Designing a minibinder against a bacterial rhodanese

This site on a bacterial rhodanese mixes charged, polar and nonpolar side chains, many of them on loops. The chemical problem for a binder is that covering nonpolar surface is generally favorable, whereas taking water away from a polar group is costly unless a new partner replaces it.

Target sequence: MEILTSKQMVALAKQDIQEVDVNKANEMIKDSKTLIVDVREPGEFAEGHIAGAVNVPRGVLEFKLDPENSKELEHLQKKDLPMLVYCRSGSRSALAVQSIQKLGYSLAVSMIGGMEQWSKDGLPATCK

Starting binder, a helical protein of 64 residues: SESEREEEVARELVRALRSTTDYAELARRIEELLASPAFRDPRARQRLQLALDRAEILERRAQQ

Modelled complex:
């Protein structure tokens, strides 16, 4: 059994998932049906996030997105819609996308650089 | 409408990612639609492009 570092786990996840940079992400969300999921903790979300994002912290994501487990977020459980998944820097979201692809979210993508790159590039954020 | 038909075709091919055993064939079918000048709806095209990229990843994994 090989023991991995977190960096190695993220690198392996990135081989199995789709990623988009912040410019492509911004284009994707022009379609109002694109689902936007922020997997950071609630405190991070409250300080600024992409408009229209739903906060689903990484630690509960698979359970909230499994229709066999929860009906709370039925609007996010649309597996045939594009889903932009992001975190602070792109590592948590890469692991998240790798995981939820197993639940059938085939169009989920992770945003490279996360909220940090989004903000650095001057793209709009909201606290609401 | 024609846009609604194209969205339904895209939805069907996205669903096929979850059930197909031949990702290369599915990718080929998606490429054919994306190359067609008659398939125009931007939303359907975005979803098919994402599905194509996903099918290509799955095909590479199946060959390992």

All structures and outcomes here come from a computational prediction, not from measurement, and real binding may differ. Each step mutates the working design, meaning the best binder so far. Target residues are marked as such, and all others belong to the binder.

Step 1. Problem: What happens when Leu17Gln in helix 1 is combined with Ala51Trp and Arg61Tyr in helix 3? Solution: The set is predicted to impair binding severely. Beforehand, Leu17 rests against target Ser106, Ala51 grazes target Leu107, and Arg61 forms a salt bridge with target Asp16. The variant cannot be placed reliably on the target, so its contacts are unknown. Crowding by tryptophan or loss of the charge pair could be responsible, but neither is tested alone. The starting design is kept.

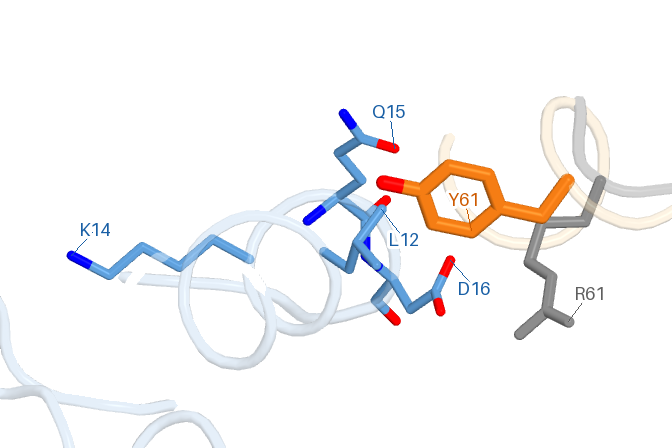
Arg61Tyr is shown with the variant laid onto the earlier pose, the old side chain in gray, the new in orange, and target Leu12, Lys14, Gln15 and Asp16 in blue. These views use one predicted model apiece and draw its polar contacts as dashes; the text follows the consensus of the predictions, so the two can differ.

Step 2. Problem: How does Arg43Gln, in helix 3, affect the design? Solution: It is expected to enhance affinity. Arginine forms a salt bridge with target Asp31, while glutamine lies against that residue without one. Elsewhere, Ile57 gains contact with target Ile17. An exposed salt bridge often earns little in competition with water, so a shorter, neutral side chain may simply let the helix settle better. The working design takes on Arg43Gln.

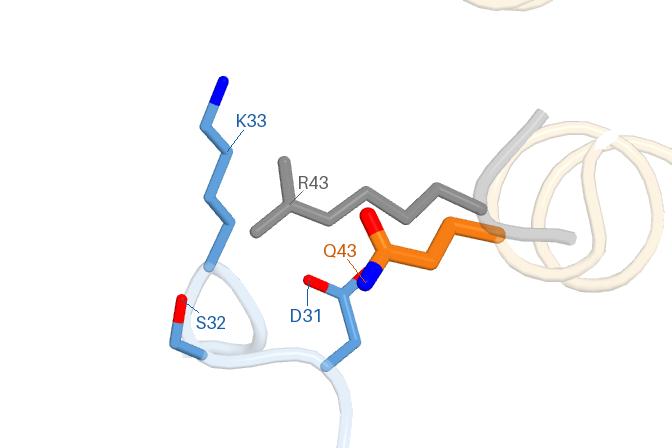
Arg43Gln is shown beside target Asp31, Ser32 and Lys33.

Step 3. Problem: What follows from Ser19Arg in helix 1 together with Arg47Ile and Asp53Asn in helix 3? Solution: Computed binding goes up. Position 19 has no lasting target contact in either form. Ile47 stays against target Pro82 but gives up arginine's salt bridge to target Asp31 and its contact with target Leu107. Asn53 touches target Gln18, as aspartate does, and adds a hydrogen bond to it. In helix 1, Glu7 pairs with target Lys33 and Arg11 comes near that same positive charge, while Leu17 eases away from target Ser106 and Arg18 loses a hydrogen bond to the backbone of target Lys79. A nonpolar neighbor for proline and an amide partner for glutamine both make chemical sense, though their effects cannot be separated. All three mutations are carried forward.

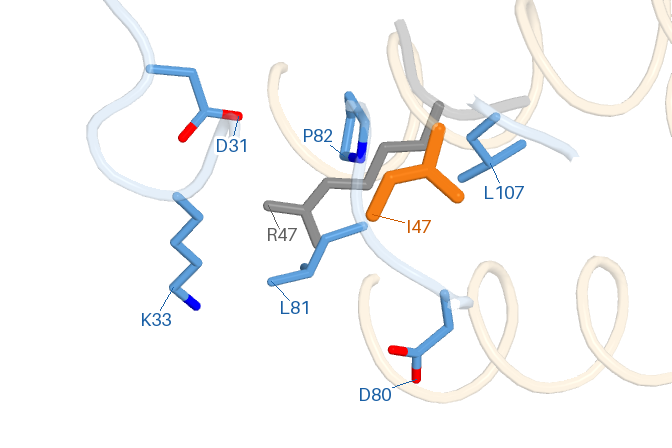
Arg47Ile is shown among target Asp31, Lys33, Asp80, Leu81, Pro82 and Leu107.

Step 4. Problem: What does Arg40Ser do in a binder loop? Solution: Predicted binding is essentially unchanged. Neither side chain stays in touch with the target, which probably explains why size and charge matter so little here. Arg40 remains.

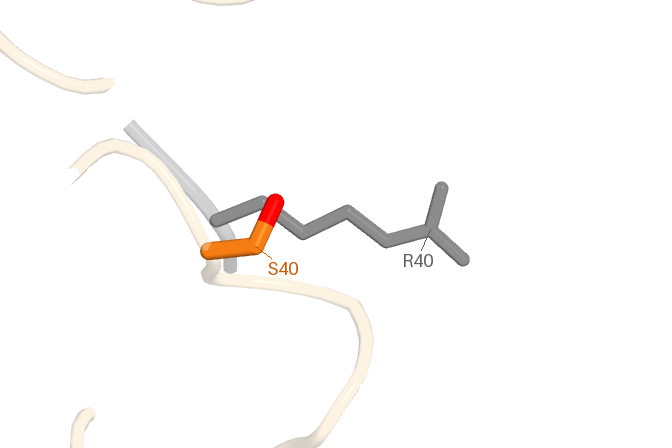
Arg40Ser is shown with no target residue near enough to draw.

Step 5. Problem: How does the design respond to Leu17Asp in helix 1? Solution: The mutation is predicted to weaken binding. Leucine now only brushes target Ser106, and aspartate finds no regular partner. Glu7 and Arg18 settle against target Lys33 and Lys79, respectively, but Ile57 loses target Ile17. With so little direct contact at stake, the cause may be indirect: aspartate is a poor helix former, and leucine may support the binder's own fold. Leu17 stays.

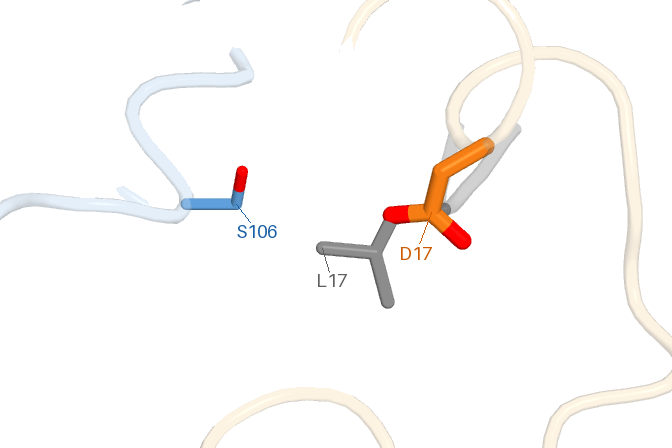
Leu17Asp is shown next to target Ser106.

Step 6. Problem: What is the effect of Leu17Val in helix 1 with Ile47Val and Arg60Leu in helix 3? Solution: Computed binding goes down sharply. Val17 still skims target Ser106, Val47 still meets target Pro82, and Leu60 loses only a faint contact with target Gln15. These small differences do not explain so large a drop. The working design takes none of the three.

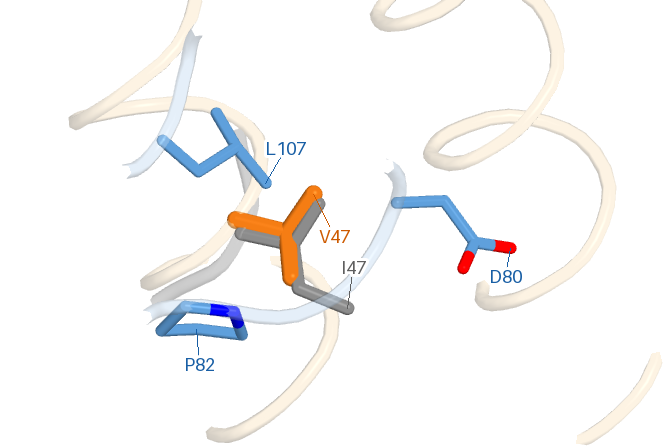
Ile47Val is shown with target Asp80, Pro82 and Leu107.

Step 7. Problem: What comes of Leu17Glu in helix 1 plus Gln43Arg and Leu50Trp in helix 3? Solution: Together they are expected to reduce affinity greatly. In the working design, Leu17 lightly touches target Ser106, Gln43 lies against target Asp31 and Lys33, and Leu50 nestles against target Pro82 and Leu107. No dependable arrangement of the complex emerges for the variant. Tryptophan may be too bulky, and Gln43Arg undoes an earlier gain, but the blame cannot be divided. The set is dropped.

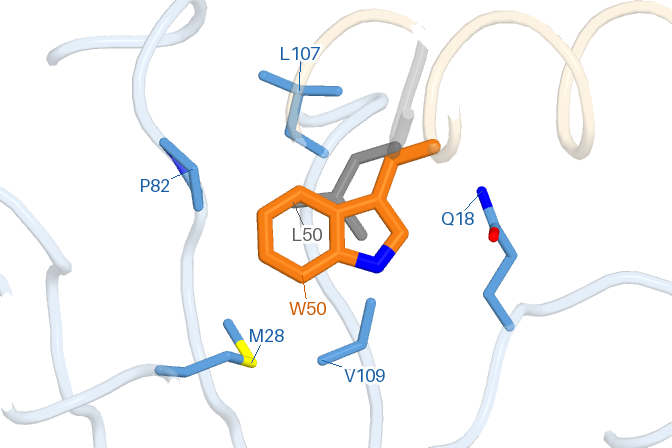
Leu50Trp is shown among target Gln18, Met28, Pro82, Leu107 and Val109.

Step 8. Problem: How does Arg18Gln fare in helix 1? Solution: Expected affinity stays about level. Arginine makes glancing contact with target Lys79, Gly104 and Ser106, whereas glutamine hydrogen bonds to the backbone of target Lys79 and Gly104. Arg11 also parts from the like charge of target Lys33. The new bonds may only repay the cost of displacing water. Arg18 is retained.

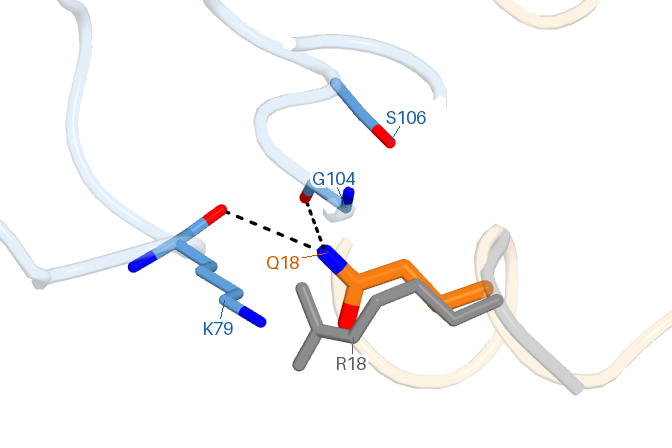
Arg18Gln is shown near target Lys79, Gly104 and Ser106.

Step 9. Problem: What happens with Arg15Tyr, also in helix 1? Solution: Computed binding hardly moves. The salt bridge to target Asp80 disappears, and tyrosine makes no lasting contact in its place. Either that bridge is worth little, or its loss is offset as Arg11 again separates from target Lys33. The working design keeps Arg15.

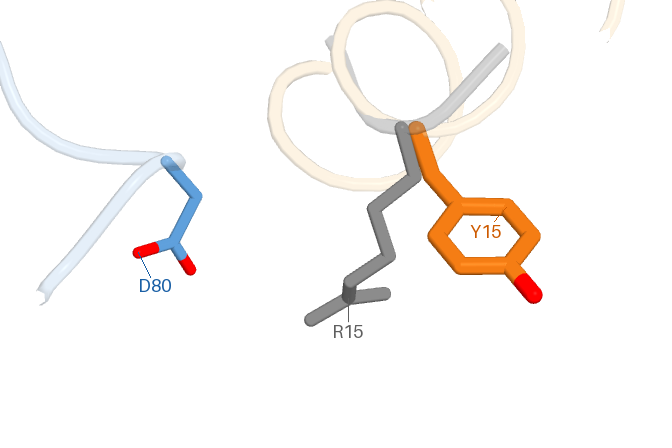
Arg15Tyr is shown beside target Asp80.

Step 10. Problem: What does Arg54Asn do in helix 3? Solution: It is predicted to diminish binding. Arginine hydrogen bonds to target Gln101 and the backbone of target Asp16, while lying along target Gln101 and Ser106. Asparagine keeps only the serine contact, probably because it is too short to reach the other partners. A new hydrogen bond from Arg18 to the backbone of target Lys79 does not make up the difference, and Arg54 stays.

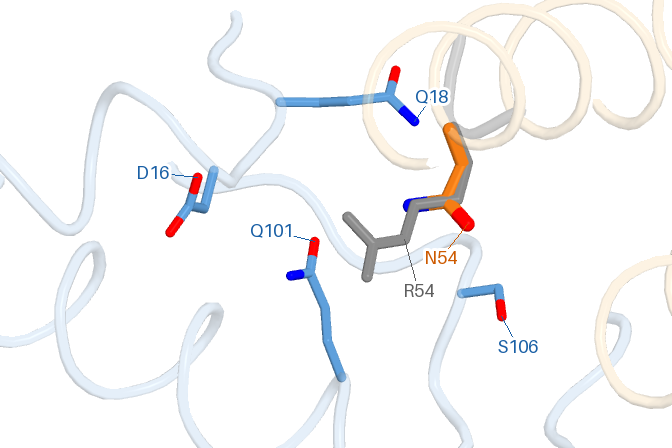
Arg54Asn is shown with target Asp16, Gln18, Gln101 and Ser106.

Step 11. Problem: How do Gln43Glu, Arg54His and Arg61Phe act together in helix 3? Solution: They are predicted to weaken binding drastically. Glu43 puts a negative charge beside target Asp31 and lacks glutamine's contact with target Lys33. His54 still touches target Gln101 and Ser106 but makes none of arginine's hydrogen bonds. Phe61 sets a nonpolar ring against target Asp16, which Arg61 only grazes at this stage. Repulsion, lost bonds and a covered carboxylate could each contribute. None is carried forward.

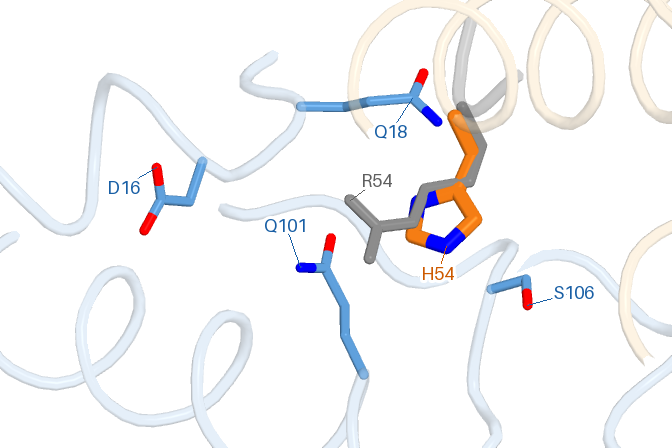
Arg54His is shown near target Asp16, Gln18, Gln101 and Ser106.

Step 12. Problem: What is the result of Leu50Phe, in the middle of helix 3? Solution: Computed binding goes down. The backbone hydrogen bond to target Gln18 and the contact with target Pro82 persist, but the ring trades target Leu107 for target Met28 and Val109. Nearby, Gln46 loses touch with target Pro82. Both side chains are hydrophobic, so the difference is probably one of shape. Leu50 is kept.

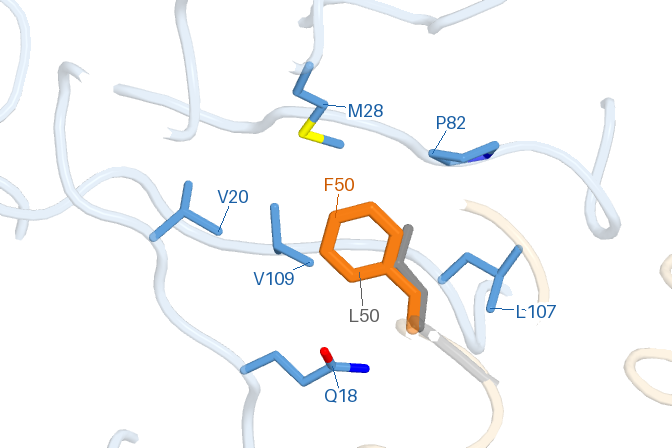
Leu50Phe is shown among target Gln18, Val20, Met28, Pro82, Leu107 and Val109.

Step 13. Problem: How does Glu7Tyr, early in helix 1, affect the design? Solution: Predicted affinity is much the same. The salt bridge to target Lys33 gives way to a ring resting against target Lys33 and Leu81, and Arg11 is no longer close to that lysine. Gains and losses appear to balance, and Glu7 remains.

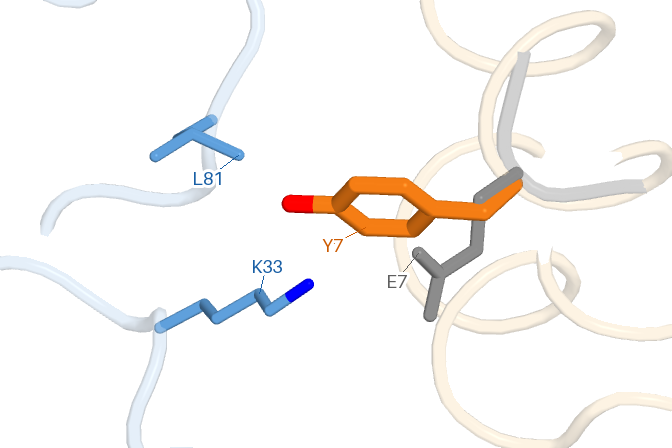
Glu7Tyr is shown beside target Lys33 and Leu81.

Step 14. Problem: What follows from Leu50Ser in helix 3? Solution: This single mutation is predicted to impair binding severely. Leucine covers target Pro82 and Leu107, and with serine the binder has no well-defined position on the target. A small polar side chain presumably leaves that nonpolar patch unfilled. Taken with the phenylalanine result, this suggests an anchor that needs both hydrophobicity and a suitable size. The working design holds on to Leu50.

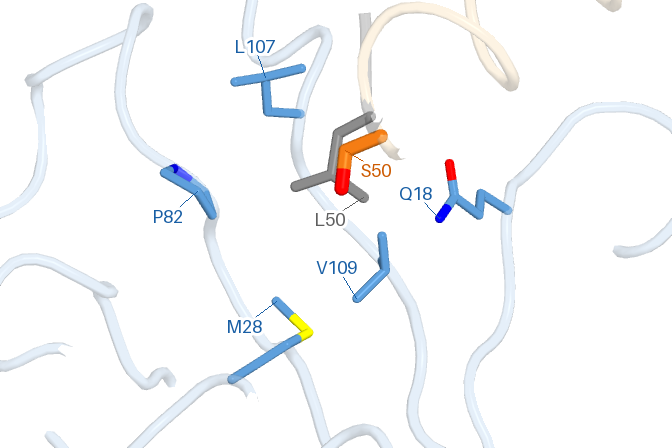
Leu50Ser is shown with target Gln18, Met28, Pro82, Leu107 and Val109.

Step 15. Problem: What does Glu7Trp do in helix 1? Solution: Computed binding holds roughly steady. Like tyrosine, tryptophan replaces the salt bridge by leaning on target Lys33 and Leu81, while Arg11 draws away from the lysine. The position seems to accept an acid or an aromatic ring about equally, and the mutation is not adopted.

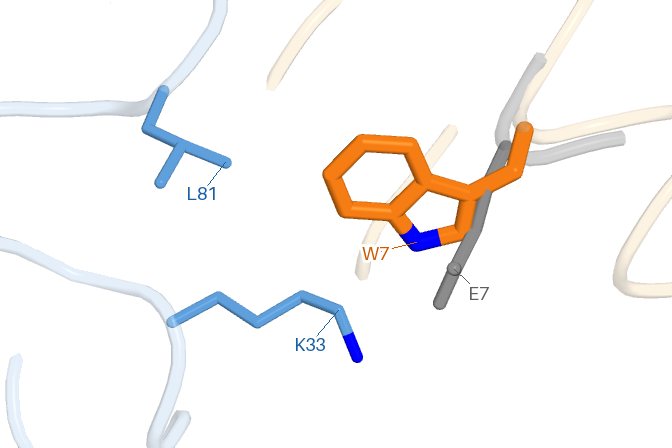
Glu7Trp is shown next to target Lys33 and Leu81.

Step 16. Problem: How does the charge reversal Arg18Glu fare in helix 1? Solution: No appreciable change in affinity is expected. Glutamate keeps faint contact with target Lys79 and Gly104 but not target Ser106, and Arg11 once more leaves target Lys33. Since positive, neutral and negative side chains perform alike, position 18 probably contributes little. Arg18 stays.

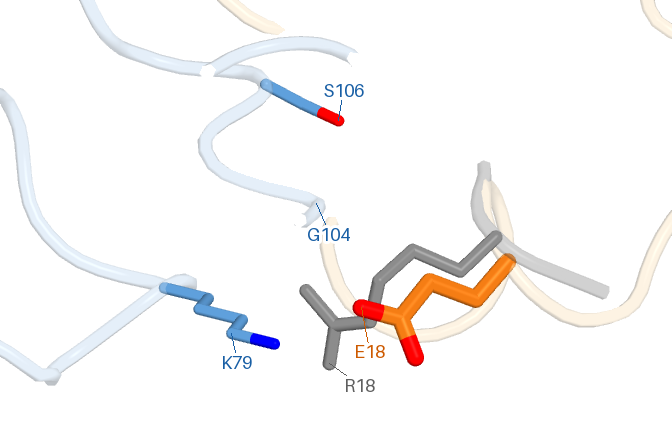
Arg18Glu is shown with target Lys79, Gly104 and Ser106.

Step 17. Problem: What happens with Gln46Leu in helix 3? Solution: It is predicted to strengthen binding. Leucine gives up glutamine's hydrogen bond to target Thr34 but stays against target Met28 and Pro82, nonpolar residues that a hydrocarbon side chain probably suits better than an amide does. Its neighbors adjust too: Ile47 reaches target Leu107, and Gln43 leaves target Asp31 to touch target Ser32 and hydrogen bond to the backbone of target Lys33. Arg11 moves clear of that lysine's charge. Gln46Leu joins the working design.

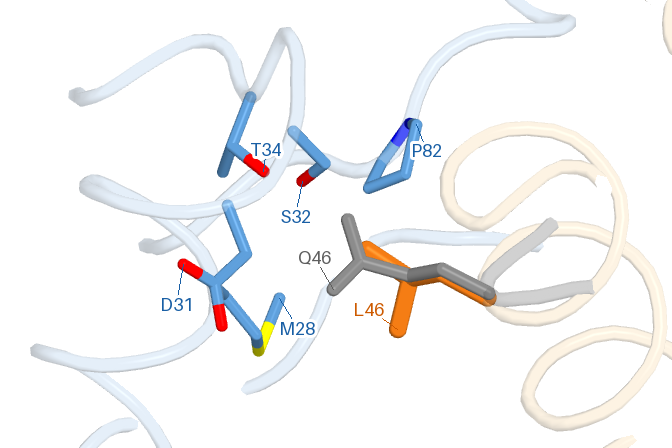
Gln46Leu is shown among target Met28, Asp31, Ser32, Thr34 and Pro82.

The best design overall carries Ser19Arg, Arg43Gln, Gln46Leu, Arg47Ile and Asp53Asn. Together these are expected to enhance affinity greatly over the start, and the interface is predicted with confidence.

Final sequence: SESEREEEVARELVRALRRTTDYAELARRIEELLASPAFRDPQARLILQLALNRAEILERRAQQ

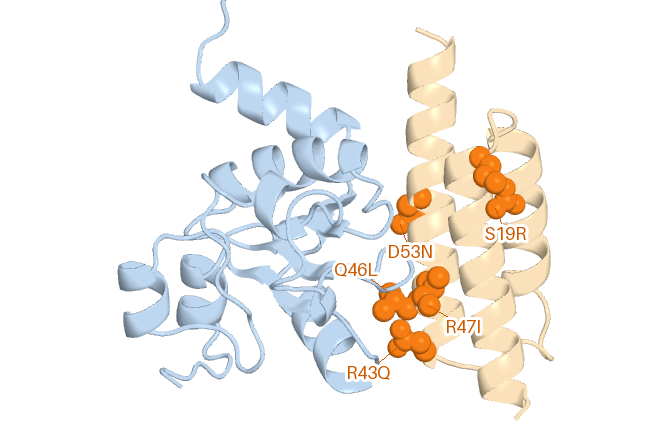
The whole final complex is shown with the target in pale blue, the binder in pale orange and the side chains that differ from the start as orange spheres.

The predictions favor a binder whose helix 3 lays medium-sized aliphatic side chains over target Met28, Pro82 and Leu107. Leu50 is the clearest anchor, and Leu46 improves on glutamine. Ile47 and, from helix 1, Val14 complete the patch, although neither is tested alone.

Around this center, the predictions favor polar groups that can reach their partners. Position 54 prefers a long hydrogen-bond donor, with arginine spanning target Gln101 and the backbone of target Asp16. Neutral glutamine does better than arginine at 43, and Asn53, introduced as part of a group, pairs with target Gln18. Positions 7, 15, 18 and 40 tolerate the replacements tried, so an added hydrogen bond or a lost salt bridge is a poor guide by itself.

The predictions disfavor a small polar or bulky aromatic residue at 50, a short side chain at 54, and aspartate in place of Leu17. On weaker evidence from combined mutations, they also argue against other replacements of Leu17 and against an acid at 43, beside target Asp31.